Biochemist: A tryptophan sits in a loop at the site in question, on a type II toxin-antitoxin HigB family toxin from Dyadobacter.

The target reads: MFCSNNREFAHPLDRWYDQALKANWASFSDVKQTCNSVDSIGNALFVFNIGGNKCRLIARILFKKRTLYIRFIGTHKEYDKVNLSKL

The starting 93-residue minibinder reads: MRRRMKIGFAASNYSPGVLRFLREAKRLIEEEEKGLSVDIRAFEDDGKPEYEVVVSSNGRPRPLIFIIFASKKMAERYAKFVLSLLEKREKKQ

Structure prediction before any mutation:
């Protein structure tokens, strides 16, 4: 629903969004159990590989607030160009 | 244990993926048949203020969109943009 009309990312990203929306994540361990391809990159930032590496999503997760902020969505090539210090 | 994640979008970085998301958000706003409202909410993130623009539909239990800005000025610009879309819809009547 949220990203239903995105081109190459549509179904995997919608699936990821539904998982995140229903989640009760209290820690990175909880996130990893739901999305085993997630990595922590510091500063409360996490990188999700979505759709078999078709899509990289960076989110800041504030576990105490139960709030996730999407900071980046893009292809693998686009992710390689991201300046992580500016997120 | 019934609390769900609140998911927003932080517009501090305009990668192509972010721009695609913003384009889809505009389409969702333009296509919504029910009344829309726009609100700006300030909150604290790691001791720093951030500004959430929330677009809600009268007939939906959750916000249609919310986007988070580090700048109040940018949040206000986006809110004004959304309001201008709503005005255009009204003029077509």
């Amino acid at each position: 629903m949220f990203c239903s009309n995105n081109r190459e990312f549509a179904h995997p990203l919608d699936r990821w969004y539904d998982q995140a929306l229903k989640a009760n994540w209290a820690s990175f361990s909880d996130v990893k159990q739901t999305c085993n391809s997630v990595d922590s990159i510091g500063n409360a930032l996490f990188v999700f590989n979505i759709g078999g590496n078709k899509c990289r999503l960076i989110a800041r997760i504030l576990f105490k607030k139960r709030t996730l902020y999407i900071r980046f969505i893009g292809t693998h090539k686009e992710y390689d160009k991201v300046n992580l210090s500016k997120l | 244990m019934r609390r769900r994640m609140k998911i927003g979008f932080a517009a501090s970085n305009y990668s192509p993926g972010v721009l695609r998301f913003l384009r889809e958000a505009k389409r969702l706003i333009e296509e919504e048949e029910k009344g829309l409202s726009v609100d700006i909410r300030a909150f604290e993130d790691d001791g720093k203020p951030e500004y959430e623009v929330v677009v809600s539909s009268n007939g939906r239990p959750r916000p249609l969109i919310f986007i988070i800005f580090a700048s109040k000025k940018m949040a206000e610009r986006y809110a004004k943009f959304v309001l201008s879309l709503l005005e255009k819809r009204e003029k077509k009547q």

What is the evidence on binding?

Structural biologist: Every structure is predicted, and every outcome is computed from its interface rather than measured.

Biochemist: Does the binder's first round, M1H+R4L+M5E+K6Y, do anything to predicted binding?

Structural biologist: These opening-loop and first-strand positions have no assignable contacts, since the starting design docks uncertainly. The change weakens predicted binding. Docking stays uncertain, so contacts cannot explain why.

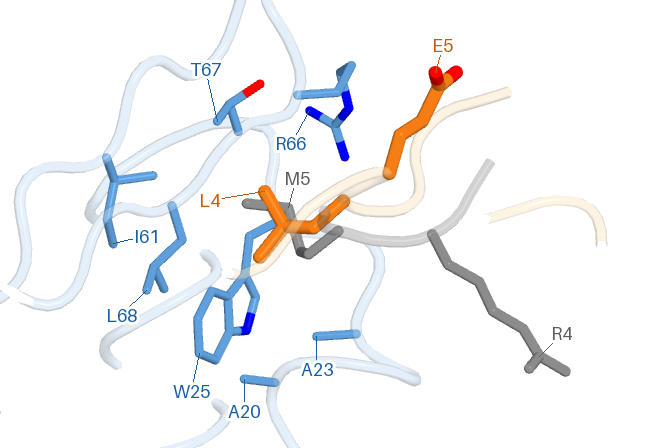
Binder M5E and R4L (old side chains gray, new orange) appear with target A23, W25, R66 and L68 (blue). Each close-up shows one of several predicted models, with close polar atoms joined by dashes; the text follows the consensus of the predictions, so the two can differ.

Biochemist: Might the F9N variant be expected to bind more poorly?

Structural biologist: F9, in the first strand, has no defined partner, but yes, poorer binding is expected. The variant also lacks a reliable placement, leaving the cause open.

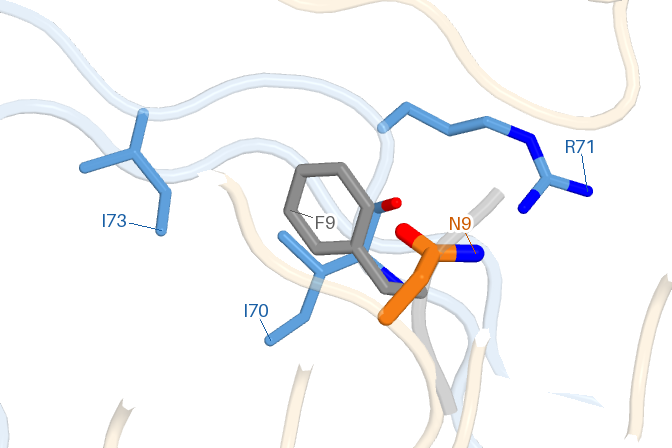
Binder F9N is shown with target I70, R71 and I73.

Biochemist: Does K6R+F21T+I65L enhance modelled binding?

Structural biologist: These lie in the first strand, first helix and fourth strand, all without defined contacts. Yes, predicted binding improves, making this the running best. A credible complex appears: R6 forms backbone hydrogen bonds with target R66 and L68 and rests against target T67, T21 meets target I70, and L65 grazes target Y17. That suggests strand pairing between the proteins, though no single substitution can take credit.

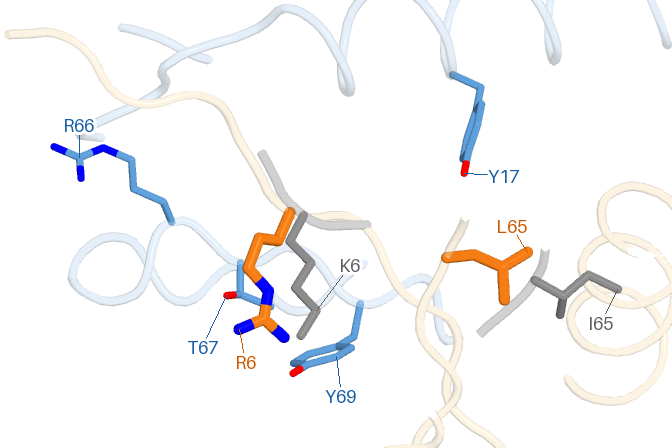
Binder K6R and I65L are shown with target Y17, R66, T67 and Y69.

Biochemist: Which way does R6F+I7M+F9M+F43I shift computed affinity?

Structural biologist: Beside the paired R6, I7 nestles among target Y17, A20, L21 and I70. F9 contacts target I70, and second-strand F43 brushes target K65 and Y69. Predicted affinity drops sharply. Docking becomes uncertain, perhaps because the pairing strand is so altered.

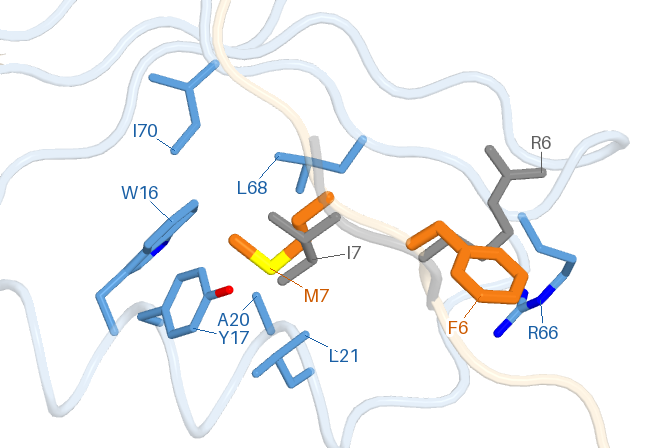
Binder I7M and R6F are shown with target Y17, L21, R66 and I70.

Biochemist: How would you characterise R2Q+R6Q+I7T?

Structural biologist: Loop residue R2 leans on target N24, while R6 and I7 hold the contacts just described. Modelled binding is severely impaired, with no dependable pose. Polar threonine may suit I7's greasy surroundings badly, but its effect isn't isolated.

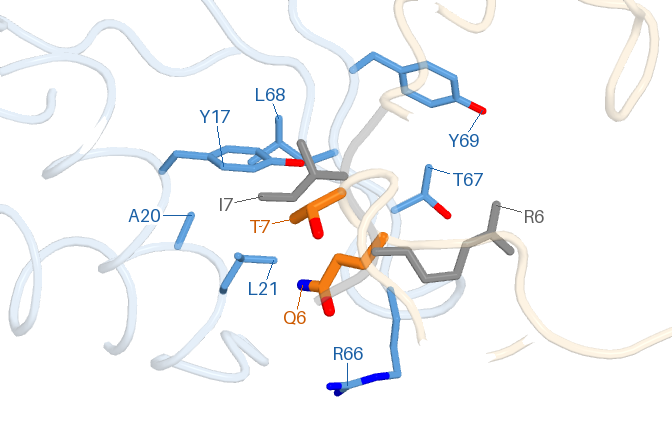
Binder I7T and R6Q are shown with target Y17, A20, L21 and T67.

Biochemist: Does P16R, in the first helix, do anything at all?

Structural biologist: P16 makes no lasting target contact, yet predicted binding weakens. Arginine finds no steady partner either. Binder R27 gains contacts with target S4 and N5, which doesn't explain the decline.

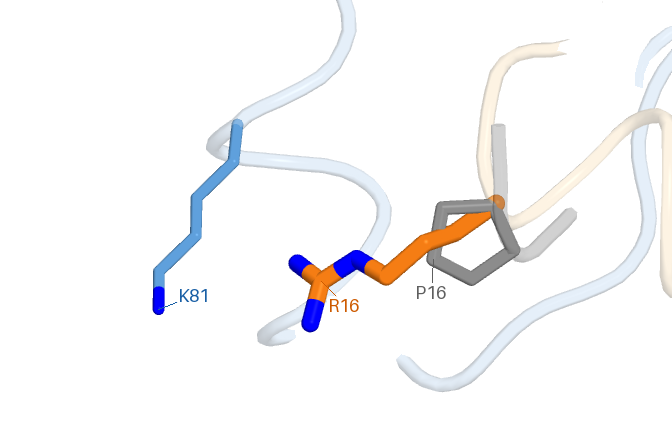
Binder P16R is shown with target K81.

Biochemist: Is the F9R variant predicted to bind more poorly?

Structural biologist: F9 lies against target I70, and yes, much poorer binding is expected. The binder no longer docks convincingly, plausibly because a charge is unwelcome against isoleucine.

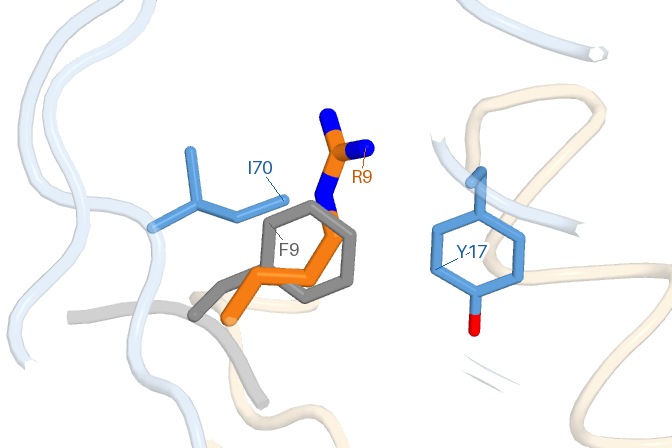
Binder F9R is shown with target Y17 and I70.

Biochemist: Does L65E enhance computed binding?

Structural biologist: L65 only grazes target Y17. No, predicted binding falls greatly, and placement becomes unclear. So light a contact hardly explains that; glutamate might disturb the binder's own packing.

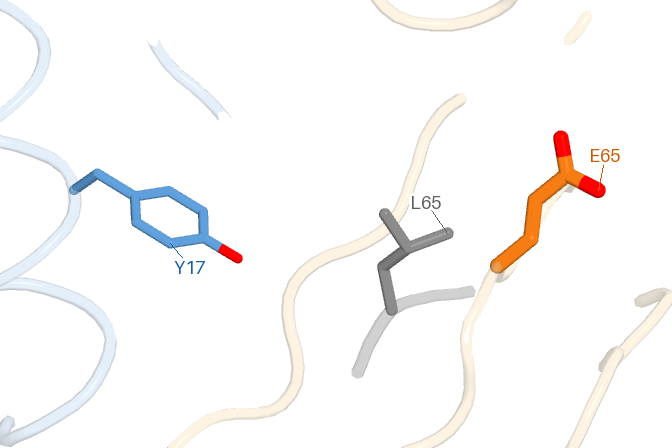
Binder L65E is shown with target Y17.

Biochemist: Where does R2L+R3Y+F9T move predicted affinity?

Structural biologist: R2 touches target N24, its loop neighbour R3 skims target A23, N24 and R66, and F9 covers target I70. Computed affinity moves steeply downward. No clear pose remains; losing the aromatic ring is one possible cause.

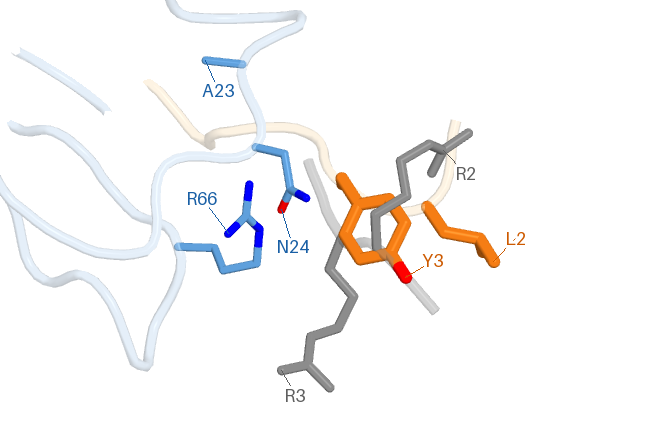
Binder R3Y and R2L are shown with target A23, N24 and R66.

Biochemist: Characterise the outcome of G8V.

Structural biologist: First-strand G8 hydrogen-bonds, backbone to backbone, with target L68 and I70. Predicted binding is badly impaired, and docking turns unreliable. Valine ordinarily suits strands, so I infer that this spot lacks room for its branched side chain.

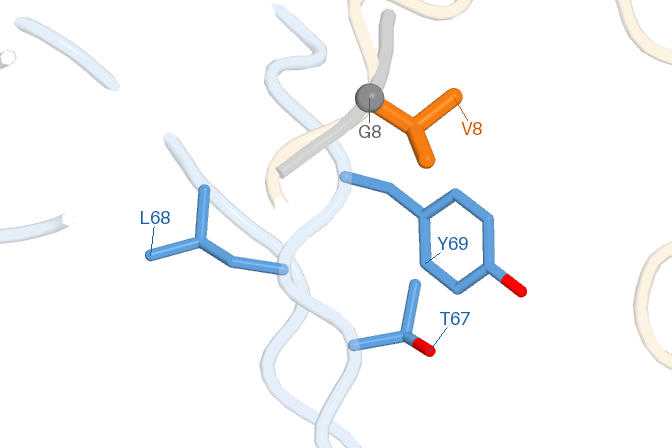
Binder G8V is shown with target T67, L68 and Y69.

Biochemist: Does R2Q alone affect predicted binding?

Structural biologist: R2 rests on target N24, and yes, replacing it weakens modelled binding. Glutamine scarcely reaches that residue. Binder M5 and S15 gain contacts, but R20 loses target I73 and T21 loses target I70, possibly outweighing those gains.

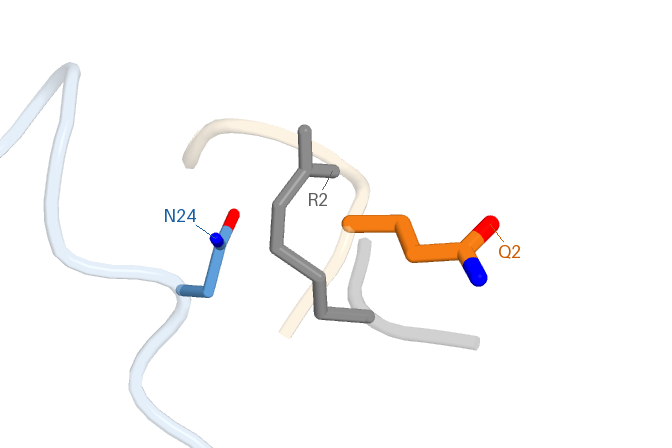
Binder R2Q is shown with target N24.

Biochemist: Might the M5L+I7V+L19E+I68R variant be expected to bind more poorly?

Structural biologist: Loop residue M5 contacts target A23, W25, R66 and T67, and I7 occupies the patch around target L21. First-helix L19 has no steady partner, and fourth-strand I68 meets target Y69. No, the variant is predicted to bind far better, and becomes the running best.

The pose shifts. L5 gives up target A23, including a backbone hydrogen bond, and adds target L68. V7's backbone hydrogen-bonds to target Y17, which F9 now touches too, while R68 stays on target Y69. Binder A10 gains target Y69, and Y14 bonds to target R71. Compact hydrophobic side chains may seat the strand better, though the substitutions cannot be separated.

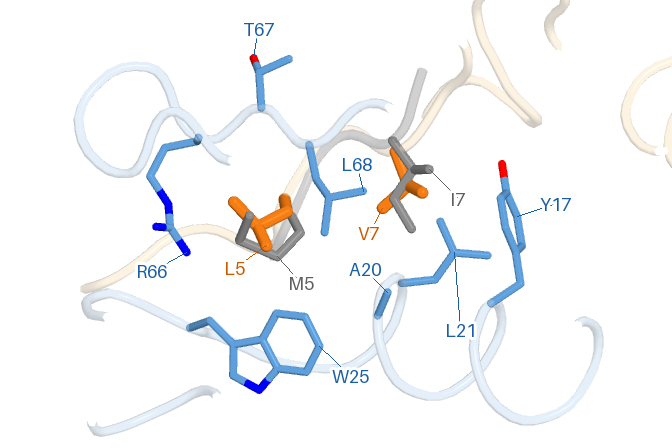
Binder M5L and I7V are shown with target Y17, L21, W25 and L68.

Biochemist: Does R2S+R20A+R27H enhance modelled binding?

Structural biologist: R2 now touches target A26. In the first helix, R20 hydrogen-bonds to target I73's backbone and forms a salt bridge with target E78, while R27 forms one with target D14. No, predicted binding is greatly reduced. S2 loses steady contact, A20 merely brushes target I73, and H27 skims target R7. The lost charge pairs probably contribute.

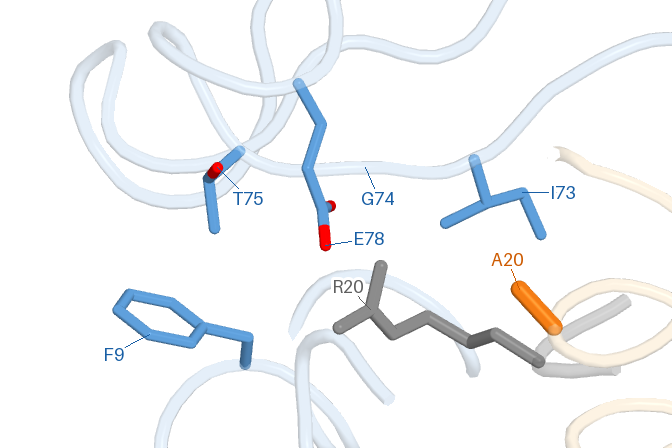
Binder R20A is shown with target I73, G74 and E78.

Biochemist: Predict how R6Y+R20H+F66D shifts affinity.

Structural biologist: R6 pairs with the target strand, R20 holds target I73 and E78, and fourth-strand F66 lies across target T67 and Y69. Expected affinity plunges, with no trustworthy pose. Trading a packed ring for a charge could be responsible, as could the other changes.

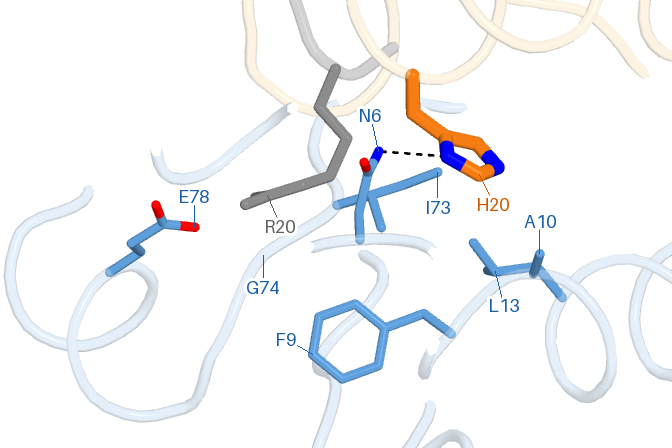
Binder R20H is shown with target L13, I73 and E78.

Biochemist: What is the outcome of L5A+R20Y+F66L?

Structural biologist: L5 fits against target W25, R66, T67 and L68; R20 and F66 sit as before. Computed binding is heavily impaired, and docking is unresolved. Smaller side chains at 5 and 66 may leave gaps, and tyrosine cannot replace a salt bridge.

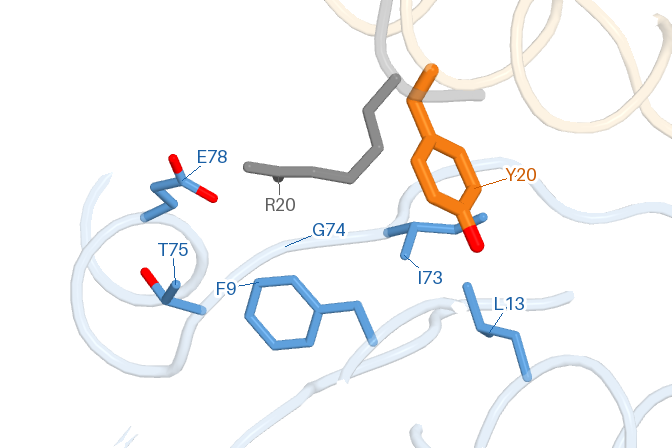
Binder R20Y, laid onto the earlier design's pose, is shown with target I73, T75 and E78.

Biochemist: Does F9L do anything to computed binding?

Structural biologist: F9 spans target Y17 and I70. Yes, predicted binding weakens drastically, and the binder has no assured placement. Hydrophobicity alone seems insufficient; the ring's size or flatness probably matters.

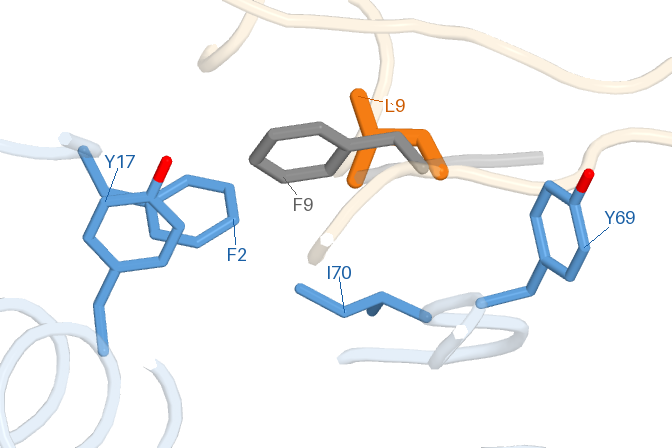
Binder F9L is shown with target F2, Y17, Y69 and I70.

Biochemist: Would the S12V variant be expected to bind more poorly?

Structural biologist: Loop residue S12 hydrogen-bonds to target R71. Yes, far poorer binding is expected. Valine only grazes that arginine, and binder Y14 loses its bonds to target R71 and N83. The hydroxyl may anchor this loop.

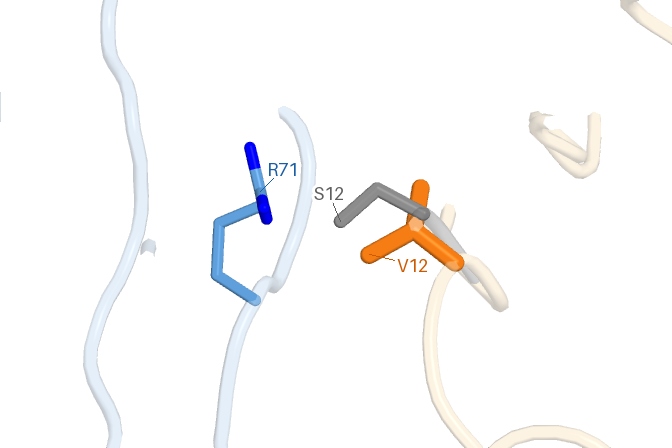
Binder S12V is shown with target R71.

Biochemist: Does G17L enhance modelled binding?

Structural biologist: G17, in the first helix, has no persistent target contact. Yes, predicted binding improves, giving a new running best. Leucine reaches target I70, R71 and I73, probably filling vacant space. The pose shifts: R6 gains target T67 and F9 gains target F2, while V7's hydrogen bond and F9's contact with target Y17 disappear, as does Y14's bond to target R71.

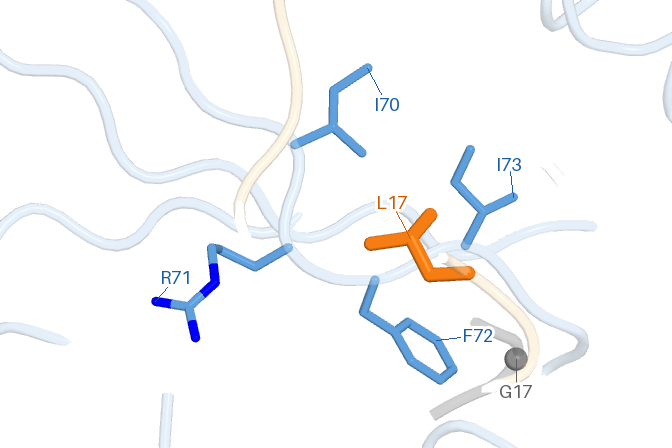
Binder G17L is shown with target I70, R71, F72 and I73, the old binder laid onto the new pose.

Biochemist: Which design is best overall?

Structural biologist: The one carrying M5L+K6R+I7V+G17L+L19E+F21T+I65L+I68R, which has a confidently modelled interface and is predicted to bind far better than the start.

Its sequence is: MRRRLRVGFAASNYSPLVERTLREAKRLIEEEEKGLSVDIRAFEDDGKPEYEVVVSSNGRPRPLLFIRFASKKMAERYAKFVLSLLEKREKKQ

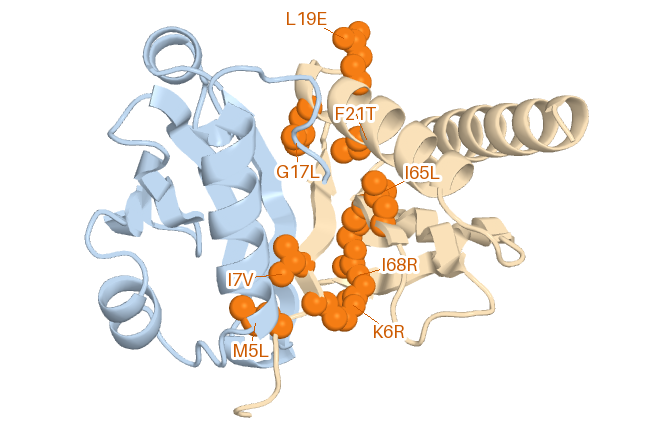
The final complex shows the target pale blue, the binder pale orange and side chains differing from the start as orange spheres.

Biochemist: What does this target want from a binder?

Structural biologist: The predictions favor a strand whose positions 6, 8 and 10 pair with the backbone of target R66, L68 and I70. Around it they favor leucine at 5 against target W25, a compact hydrophobe at 7, glycine at 8, phenylalanine at 9 and serine at 12 for target R71.

The helix supplies leucine at 17 and arginine at 20 beside target I73, with E24 and R27 hydrogen-bonding to the backbone at the target's amino terminus. Binder F66 and R68 cover target Y69, and D45 pairs with target K65. Preferences at 5, 7, 20, 27, 66 and 68 rest on grouped substitutions, and those at 24 and 45 on contacts alone.

The predictions argue against bulk at 8, losing the ring at 9 or the hydroxyl at 12, glutamine at 2, arginine at 16 and glutamate at 65.